How does a binder hold a site made mostly of loops, where greasy side chains sit among charges and backbone polar groups? It has to cover the hydrocarbon without stranding anything that would rather be in water. That is the problem on this face of 5-hydroxyisourate hydrolase, and our binder is a nanobody, numbered sequentially along its chain.

Here is the target: MLFKMFGSQMISLLLLIPLTTWSASVPMVSISSHVLDTTIGKPAEGVMIVSHLLEGKIWKEIGTTFTGKDGRVKSVSPQFLLRNGTYKLFFDVESYFNKTGVESFYPYVEVVFKVNEPVHYHIPLTVTPYSYSTYRGS

And the starting nanobody: QVQLQESGGGLVEAGGSLRLSCLGSGLTSSFYVMGWFRQAPGKEREFVASIRWSSGSTNYADSVKGRFTISRDNAKNTVYLQMSSLKPEDTAVYYCAGSGEDVPGVWGQGTQVTVSS

Backbone model:
């Protein structure tokens, strides 16, 4: 590729300049979450979410955050530059239910998913003491 | 408006060294993290290195560990990438990246690094 651009032809030099600005429009990967307590039909406030990126065979912790009053986290890892890879979110649902004396069947919930495009990923969790579901939201 | 501006790219022989700089501007608060990605023709943009602004904690892609060093100057809102032992495979456009509280993610314009054999 570049070897053609170093030929004796003057036209080759004009092709280098436009390429540097083309990629500036590519969005960055982002990951958000939302926890809904479907037992009571309300957002689950104060749920700890620990995010991980798979590096080789090891889960690297990349962030810890807590859901707000609306049950949401805008970024699961605000101090980490997200990229393609396999991620895991750990949800401490037991501590959340314990706050109101509710016994949880789950000590925690983990959701593993792939990120393969530079777009936004929303990973919601609906939870009761004895069931949960997740899907790729928006 | 927050902007990232890279500098220091160019042509270098294999085995050589090069230092990239990235200046952040337009911030009302600091970035949480800054770093570098690169994109070769026909390939996806890939992670190179990052540094957490407050702690100075660094991360590197396996392909550059031991050869590249990321650093920061908090006072200048600047991040650096010192590249050593460069290989033709390191040829790419290098993009500065940053994320902060009011900046969900931003790219620089990119700087070309070409490593000749």

All the structures and outcomes we discuss come from computation, and none from experiment. Each variant is compared with the best design so far, the reference. Changes are always in the binder.

We begin with Ala97Leu, in CDR3, where alanine just grazes the target's Met28 and Leu81. The result is a large predicted loss. The model cannot place the binder reliably, perhaps because leucine needs more room than this spot offers.

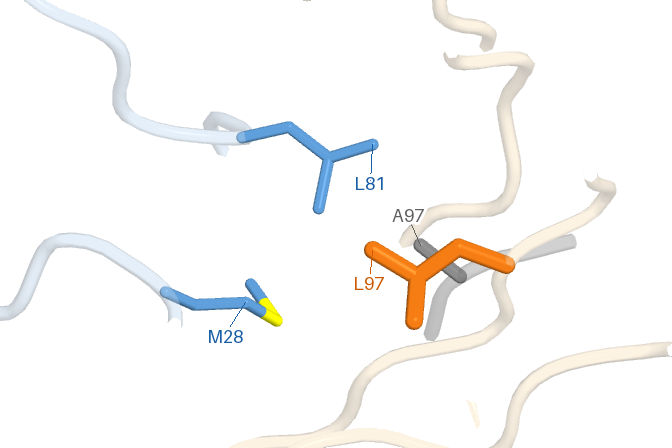
Ala97Leu beside Met28 and Leu81, with the old side chain gray, the new one orange and target residues blue. These views use one predicted model apiece and draw its polar contacts as dashes; only those that persist from model to model count as bonds in the text.

Next is Val33Ile/Arg52Ile. Val33, in CDR1, rests against the target's Gln79, Phe80 and Leu81; Arg52, in CDR2, lies along Gln79 and hydrogen-bonds to its backbone. This variant is far less likely to bind, by the model. No dependable pose emerges, so we cannot separate possible crowding at 33 from the missing arginine.

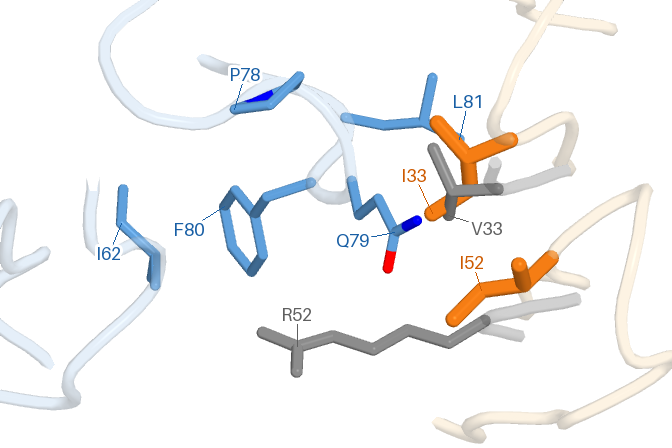
Val33Ile/Arg52Ile near the target's Pro78 through Leu81.

In Tyr32Gln/Val33Leu/Asn59Asp/Ser99Gly, Tyr32 starts against the target's Pro78 and Gln79, Val33 against Gln79 through Leu81, and Asn59 hydrogen-bonded to Lys60, while Ser99 brushes Pro78 and Leu81. We get a steep predicted loss. The placement is uncertain, and no single change can be blamed.

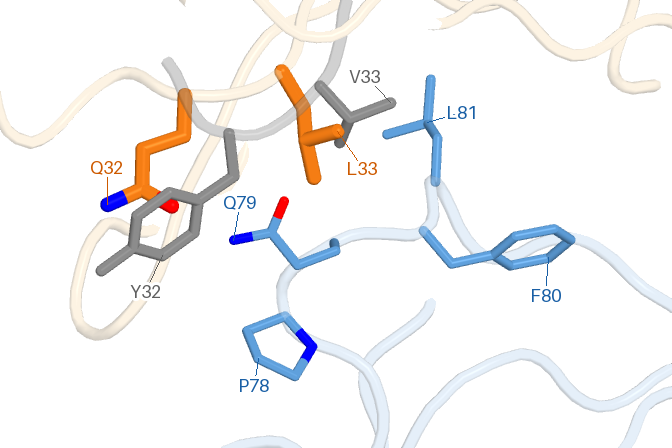
Tyr32Gln and Val33Leu with the target's Pro78 through Leu81.

Gly35Leu/Ser99Leu enlarges two residues that skim the target's Leu81, the serine also reaching Pro78. Binding becomes much less likely, by the model, which settles on no arrangement. Light contact need not mean there is space to fill.

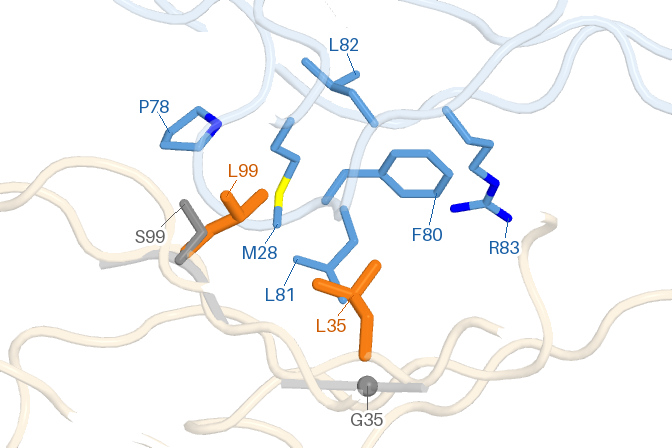
Gly35Leu/Ser99Leu laid onto the earlier pose, near the target's Pro78 and Leu81.

Gly98Trp/Gly105Trp replaces two CDR3 glycines that lightly touch the target's Met28, with Gly98 also near Leu81. The predicted loss is large, and the pose unreliable. Two indole rings may crowd the interface or reshape the loop.

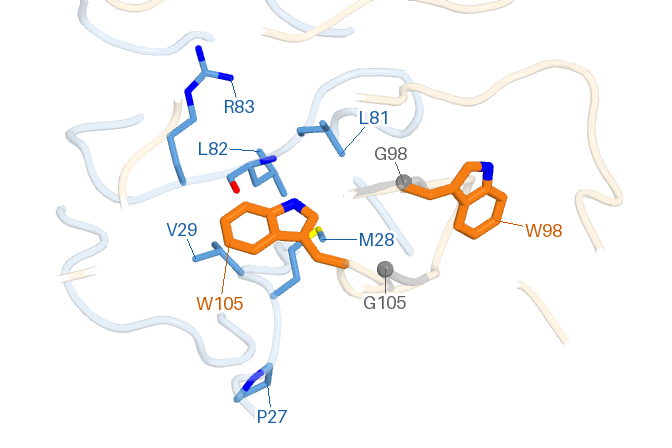
Gly98Trp/Gly105Trp laid onto the earlier pose, near the target's Met28 and Leu81.

Now take Ser99Gln/Val103Gly. The serine only brushes the target's Pro78 and Leu81, and the valine has no lasting contact. This is a predicted gain, and it becomes the reference. Gln99 lies against Leu81 and hydrogen-bonds to the target backbone at Ser77, Pro78 and Phe80, while Gly103 grazes Ser75. The binder's Asn59 now bonds to Arg83, and its Asp102 meets Lys74. Glutamine's long reach and amide tip plausibly suit exposed backbone, though the glycine may contribute too.

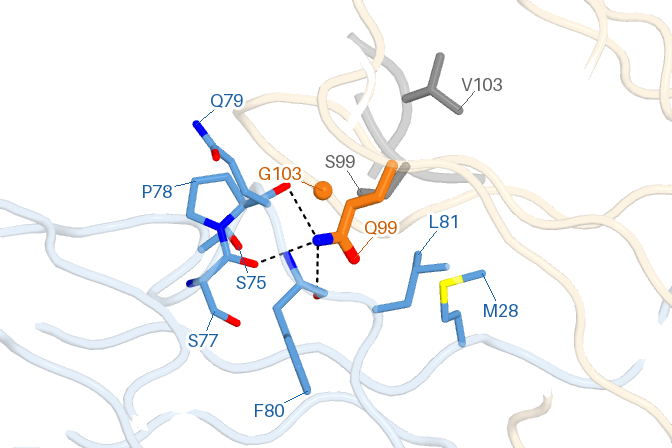
Ser99Gln/Val103Gly with the target's Ser75 and Ser77 through Leu81.

Asn59Asp alters the CDR2 amide that bonds to the target's Arg83. The variant is more likely to bind, by the model, and we carry it forward. Asp59 forms salt bridges with both Lys60 and Arg83, which apparently outweigh repulsion from the target's nearby Glu55. The binder's Ala97 also settles against Met28. Notice that this same change was in an earlier losing variant: a group's result can hide a useful member.

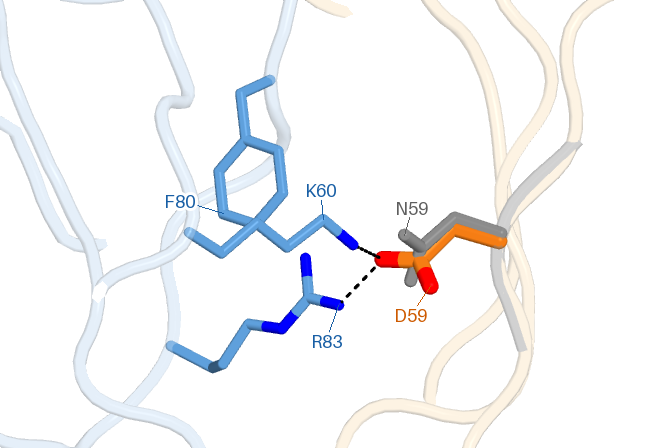
Asn59Asp with the target's Lys60, Phe80 and Arg83.

Consider Tyr32Trp/Gln99Arg/Pro104Glu/Gly105Arg. Tyr32 contacts the target's Pro78 and Gln79, Gln99 makes its backbone bonds, and Pro104 and Gly105 skim Met28, the proline also Ser30. A heavy predicted loss follows, without a trustworthy pose. Losing the glutamine amide is one possible cause.

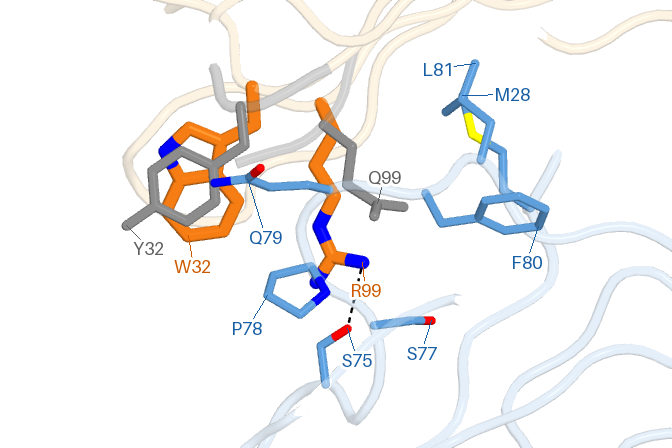
Tyr32Trp and Gln99Arg near the target's Met28 and Ser77 through Leu81.

With Tyr32Arg/Ala97Phe/Glu101Ile/Pro104Gln, we alter the tyrosine on the target's Pro78 and Gln79, the alanine on Met28, and residues grazing Ser75 and Pro78 (Glu101) or Met28 and Ser30 (Pro104). By the model, binding is far less likely. The complex is unresolved, but crowding at 97 would fit the leucine result.

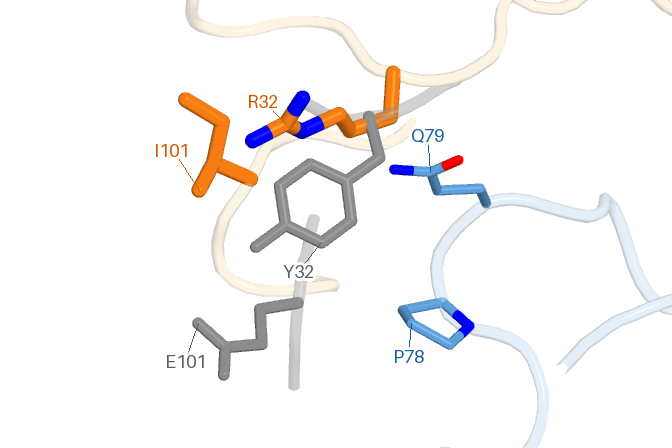
Tyr32Arg and Glu101Ile beside the target's Pro78 and Gln79.

Gly35Arg/Asp59Tyr/Glu101Leu/Pro104Leu replaces the aspartate bridging the target's Lys60 and Arg83, plus light contacts with Leu81, Pro78 and Met28. Here we see a large predicted loss and no credible placement. Tyrosine cannot make salt bridges, though the other changes may matter as much.

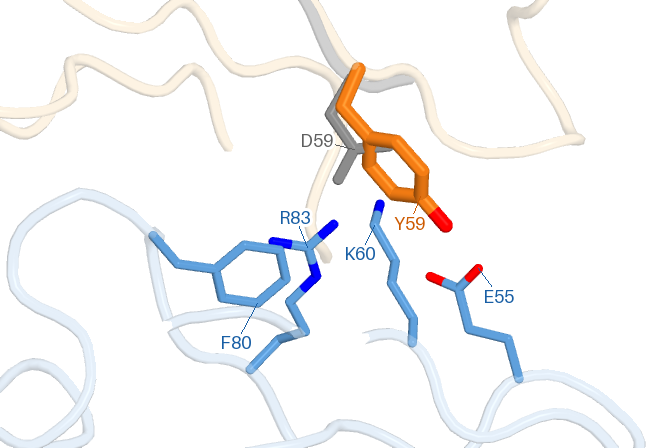
Asp59Tyr laid onto the earlier pose, with the target's Glu55, Lys60 and Arg83.

Tyr32Val/Val33Leu/Ser50Tyr/Glu101Gln involves residues along the target's Pro78 through Leu81, with Ser50 against Leu81 and Glu101 only grazing Pro78 and Ser75. It is much less likely to bind, by the model. The pose is doubtful; larger side chains at 33 and 50 may leave Leu81 too little room.

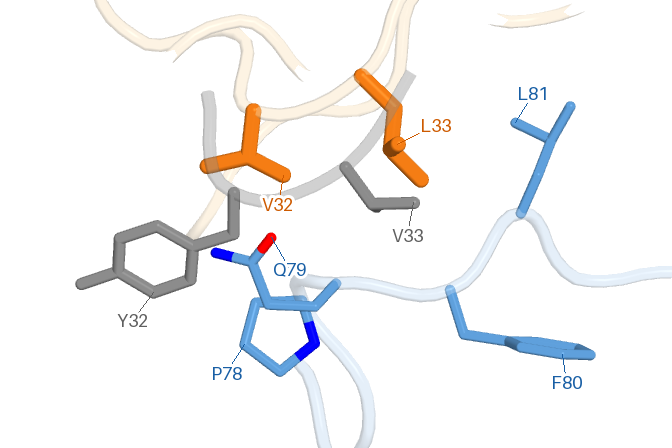
Tyr32Val and Val33Leu with the target's Pro78 through Leu81.

In Asp59Tyr/Gly105Tyr, the aspartate pairs with the target's Lys60 and Arg83, and the glycine skims Met28. The predicted loss is severe, with no reliable pose. Either the missing charge or the added bulk could be responsible.

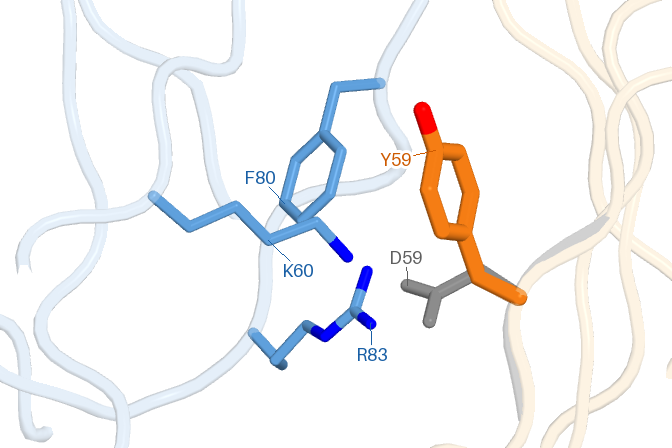
Asp59Tyr laid onto the earlier pose, near the target's Lys60 and Arg83.

Arg52Val/Pro104Asp changes the arginine bonded to the target's Gln79 backbone and the proline brushing Met28 and Ser30. The prediction is essentially unchanged, so the reference stays. Val52 still touches Gln79, Asp104 has no persistent contact, and the binder's Trp107 gains contact with Val26. The arginine's hydrogen bond seems dispensable.

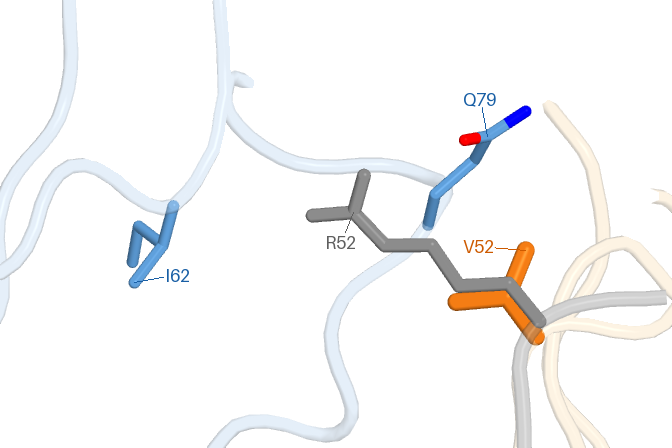
Arg52Val with the target's Ile62 and Gln79.

Then comes Tyr32Ala/Gly98Ile. The tyrosine covers the target's Pro78 and Gln79, while the glycine now makes no regular contact. This gives a predicted loss. Ala32 keeps only Gln79, and Ile98 grazes Met28 and Leu81. Although the binder's Phe37 reaches Arg83, Gln99 loses its backbone bonds, which may explain the cost.

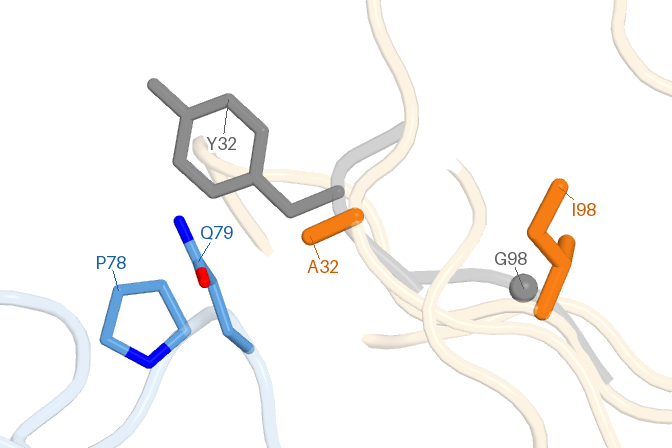
Tyr32Ala/Gly98Ile, with the target's Pro78 and Gln79.

Tyr32Ala/Arg52Val/Gly98Ile/Pro104Asp combines those two pairs, starting from the same contacts around the target's Pro78, Gln79 and Met28. Together they yield a predicted gain and a new reference. Ala32 and Val52 touch Gln79, Ile98 skims Met28, and Asp104 stays clear. The binder's Phe37 gains Arg83 and Phe47 gains Leu81. Gln99 gives up Ser77 and Pro78, and takes the Met28 contact that Ala97 loses. A shift in how the binder sits may be why a neutral pair and an unfavorable pair succeed jointly.

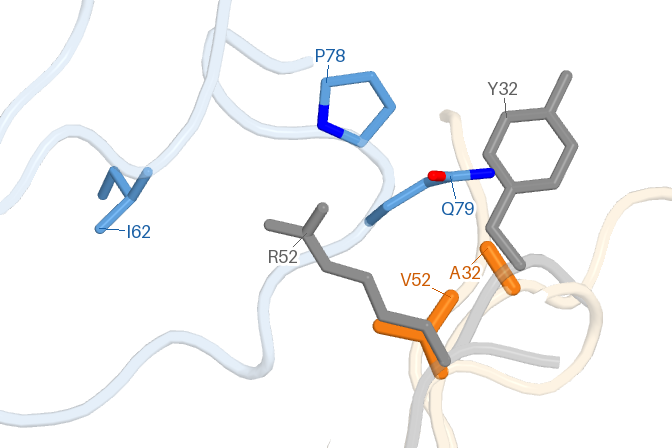
Tyr32Ala and Arg52Val near the target's Ile62, Pro78 and Gln79.

Val52Phe enlarges the valine resting on the target's Gln79. By the model, this variant is far less likely to bind. Phe52 still touches Gln79 and the binder's Gln99 gains Leu81, but Ala32 loses Gln79 and Glu101 loses Pro78. The rigid ring may push this target loop away from its other partners.

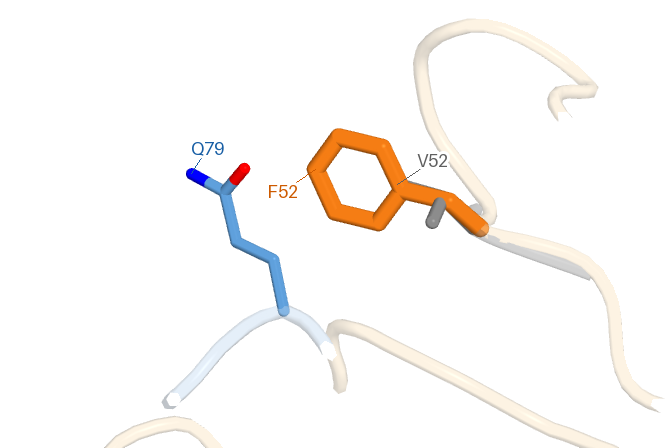
Val52Phe against the target's Gln79.

In Ser54Asn/Gln99Tyr, the serine grazes the target's Gln79; the glutamine now lies against Met28 and Leu82, bonding to the backbone of Val29 and Leu82. We find a large predicted loss. Asn54 has no stable contact, and the binder's Phe37 leaves Arg83. Tyr99 meets Phe80, Leu81 and Leu82 without those hydrogen bonds, suggesting that hydrophobic contact cannot replace them.

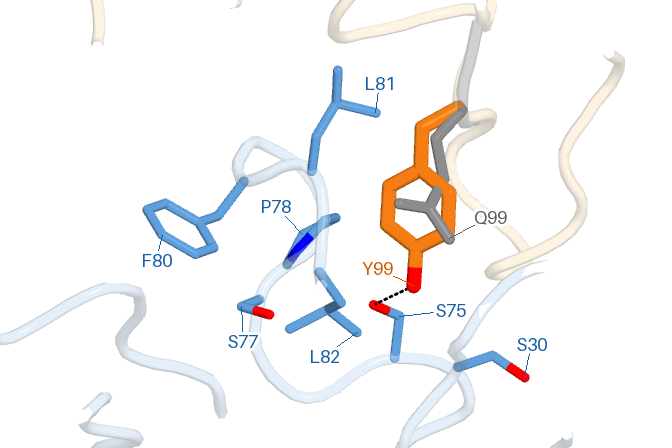
Gln99Tyr, with the old binder laid onto the new pose, near the target's Phe80, Leu81 and Leu82.

Val52Ile/Glu101Tyr/Gly103Arg/Gly105Arg changes residues against the target's Gln79 and Pro78, and glycines skimming Ser30 and Ser75 (Gly103) or Met28 (Gly105). Binding is much less likely, by the model. Ile52 keeps Gln79, Tyr101 touches Pro78 and bonds to Gln79, Arg105 meets Met28, and Arg103 finds no partner. Meanwhile Gln99 leaves Met28, Val29 and Leu82 for the backbone of Pro78 and Phe80. The new contacts may come at the price of rearranging CDR3.

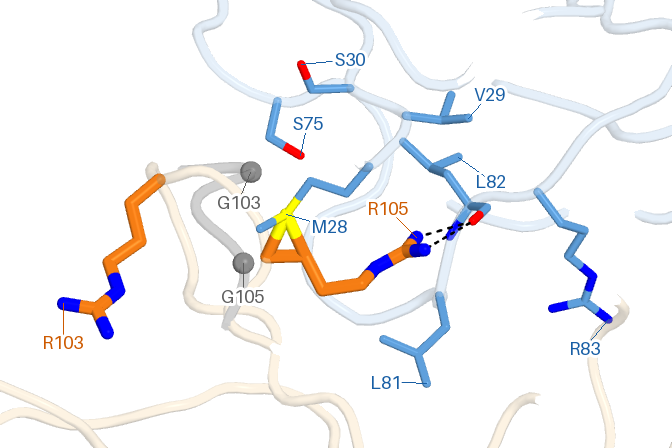
Gly103Arg and Gly105Arg near the target's Met28, Ser30 and Ser75.

The best design overall carries Tyr32Ala/Arg52Val/Asn59Asp/Gly98Ile/Ser99Gln/Val103Gly/Pro104Asp, a large predicted gain over the start, with a confidently modelled interface.

Its sequence is: QVQLQESGGGLVEAGGSLRLSCLGSGLTSSFAVMGWFRQAPGKEREFVASIVWSSGSTDYADSVKGRFTISRDNAKNTVYLQMSSLKPEDTAVYYCAIQGEDGDGVWGQGTQVTVSS

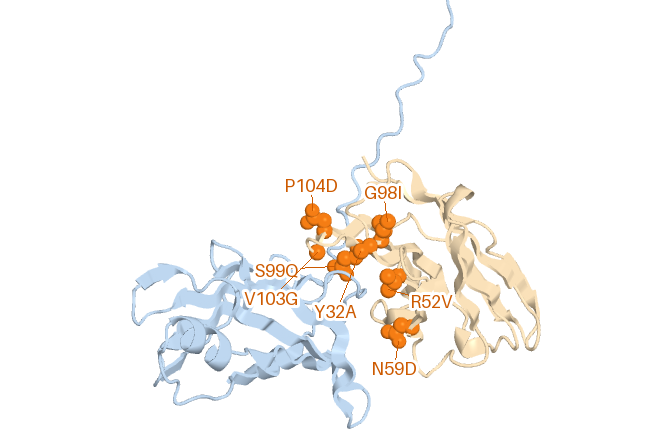
The final complex, target pale blue and binder pale orange, with side chains that differ from the start as orange spheres.

So what does this target want? The predictions favor a hydrophobic seat for its Leu81, built from the binder's Val33, Phe37, Phe47 and small Ser50, with Trp107 covering Val26 and Met28. They favor acids opposite its basic residues: Asp59 for Lys60 and Arg83, the clearest single improvement, and Asp102 for Lys74. At 99 they favor glutamine, whose amide can bond to loop backbone. Around the target's Gln79, compact Ala32 and Val52 are preferred, but only as shown together with Ile98 and Asp104.

The predictions argue against enlarging Ala97 or putting phenylalanine at 52. Variants with more bulk at 33, 35, 50 or 105, or with tyrosine at 59, also fared badly, though always alongside other changes. On this site, matching charge and backbone chemistry looks more promising than simply adding bulk.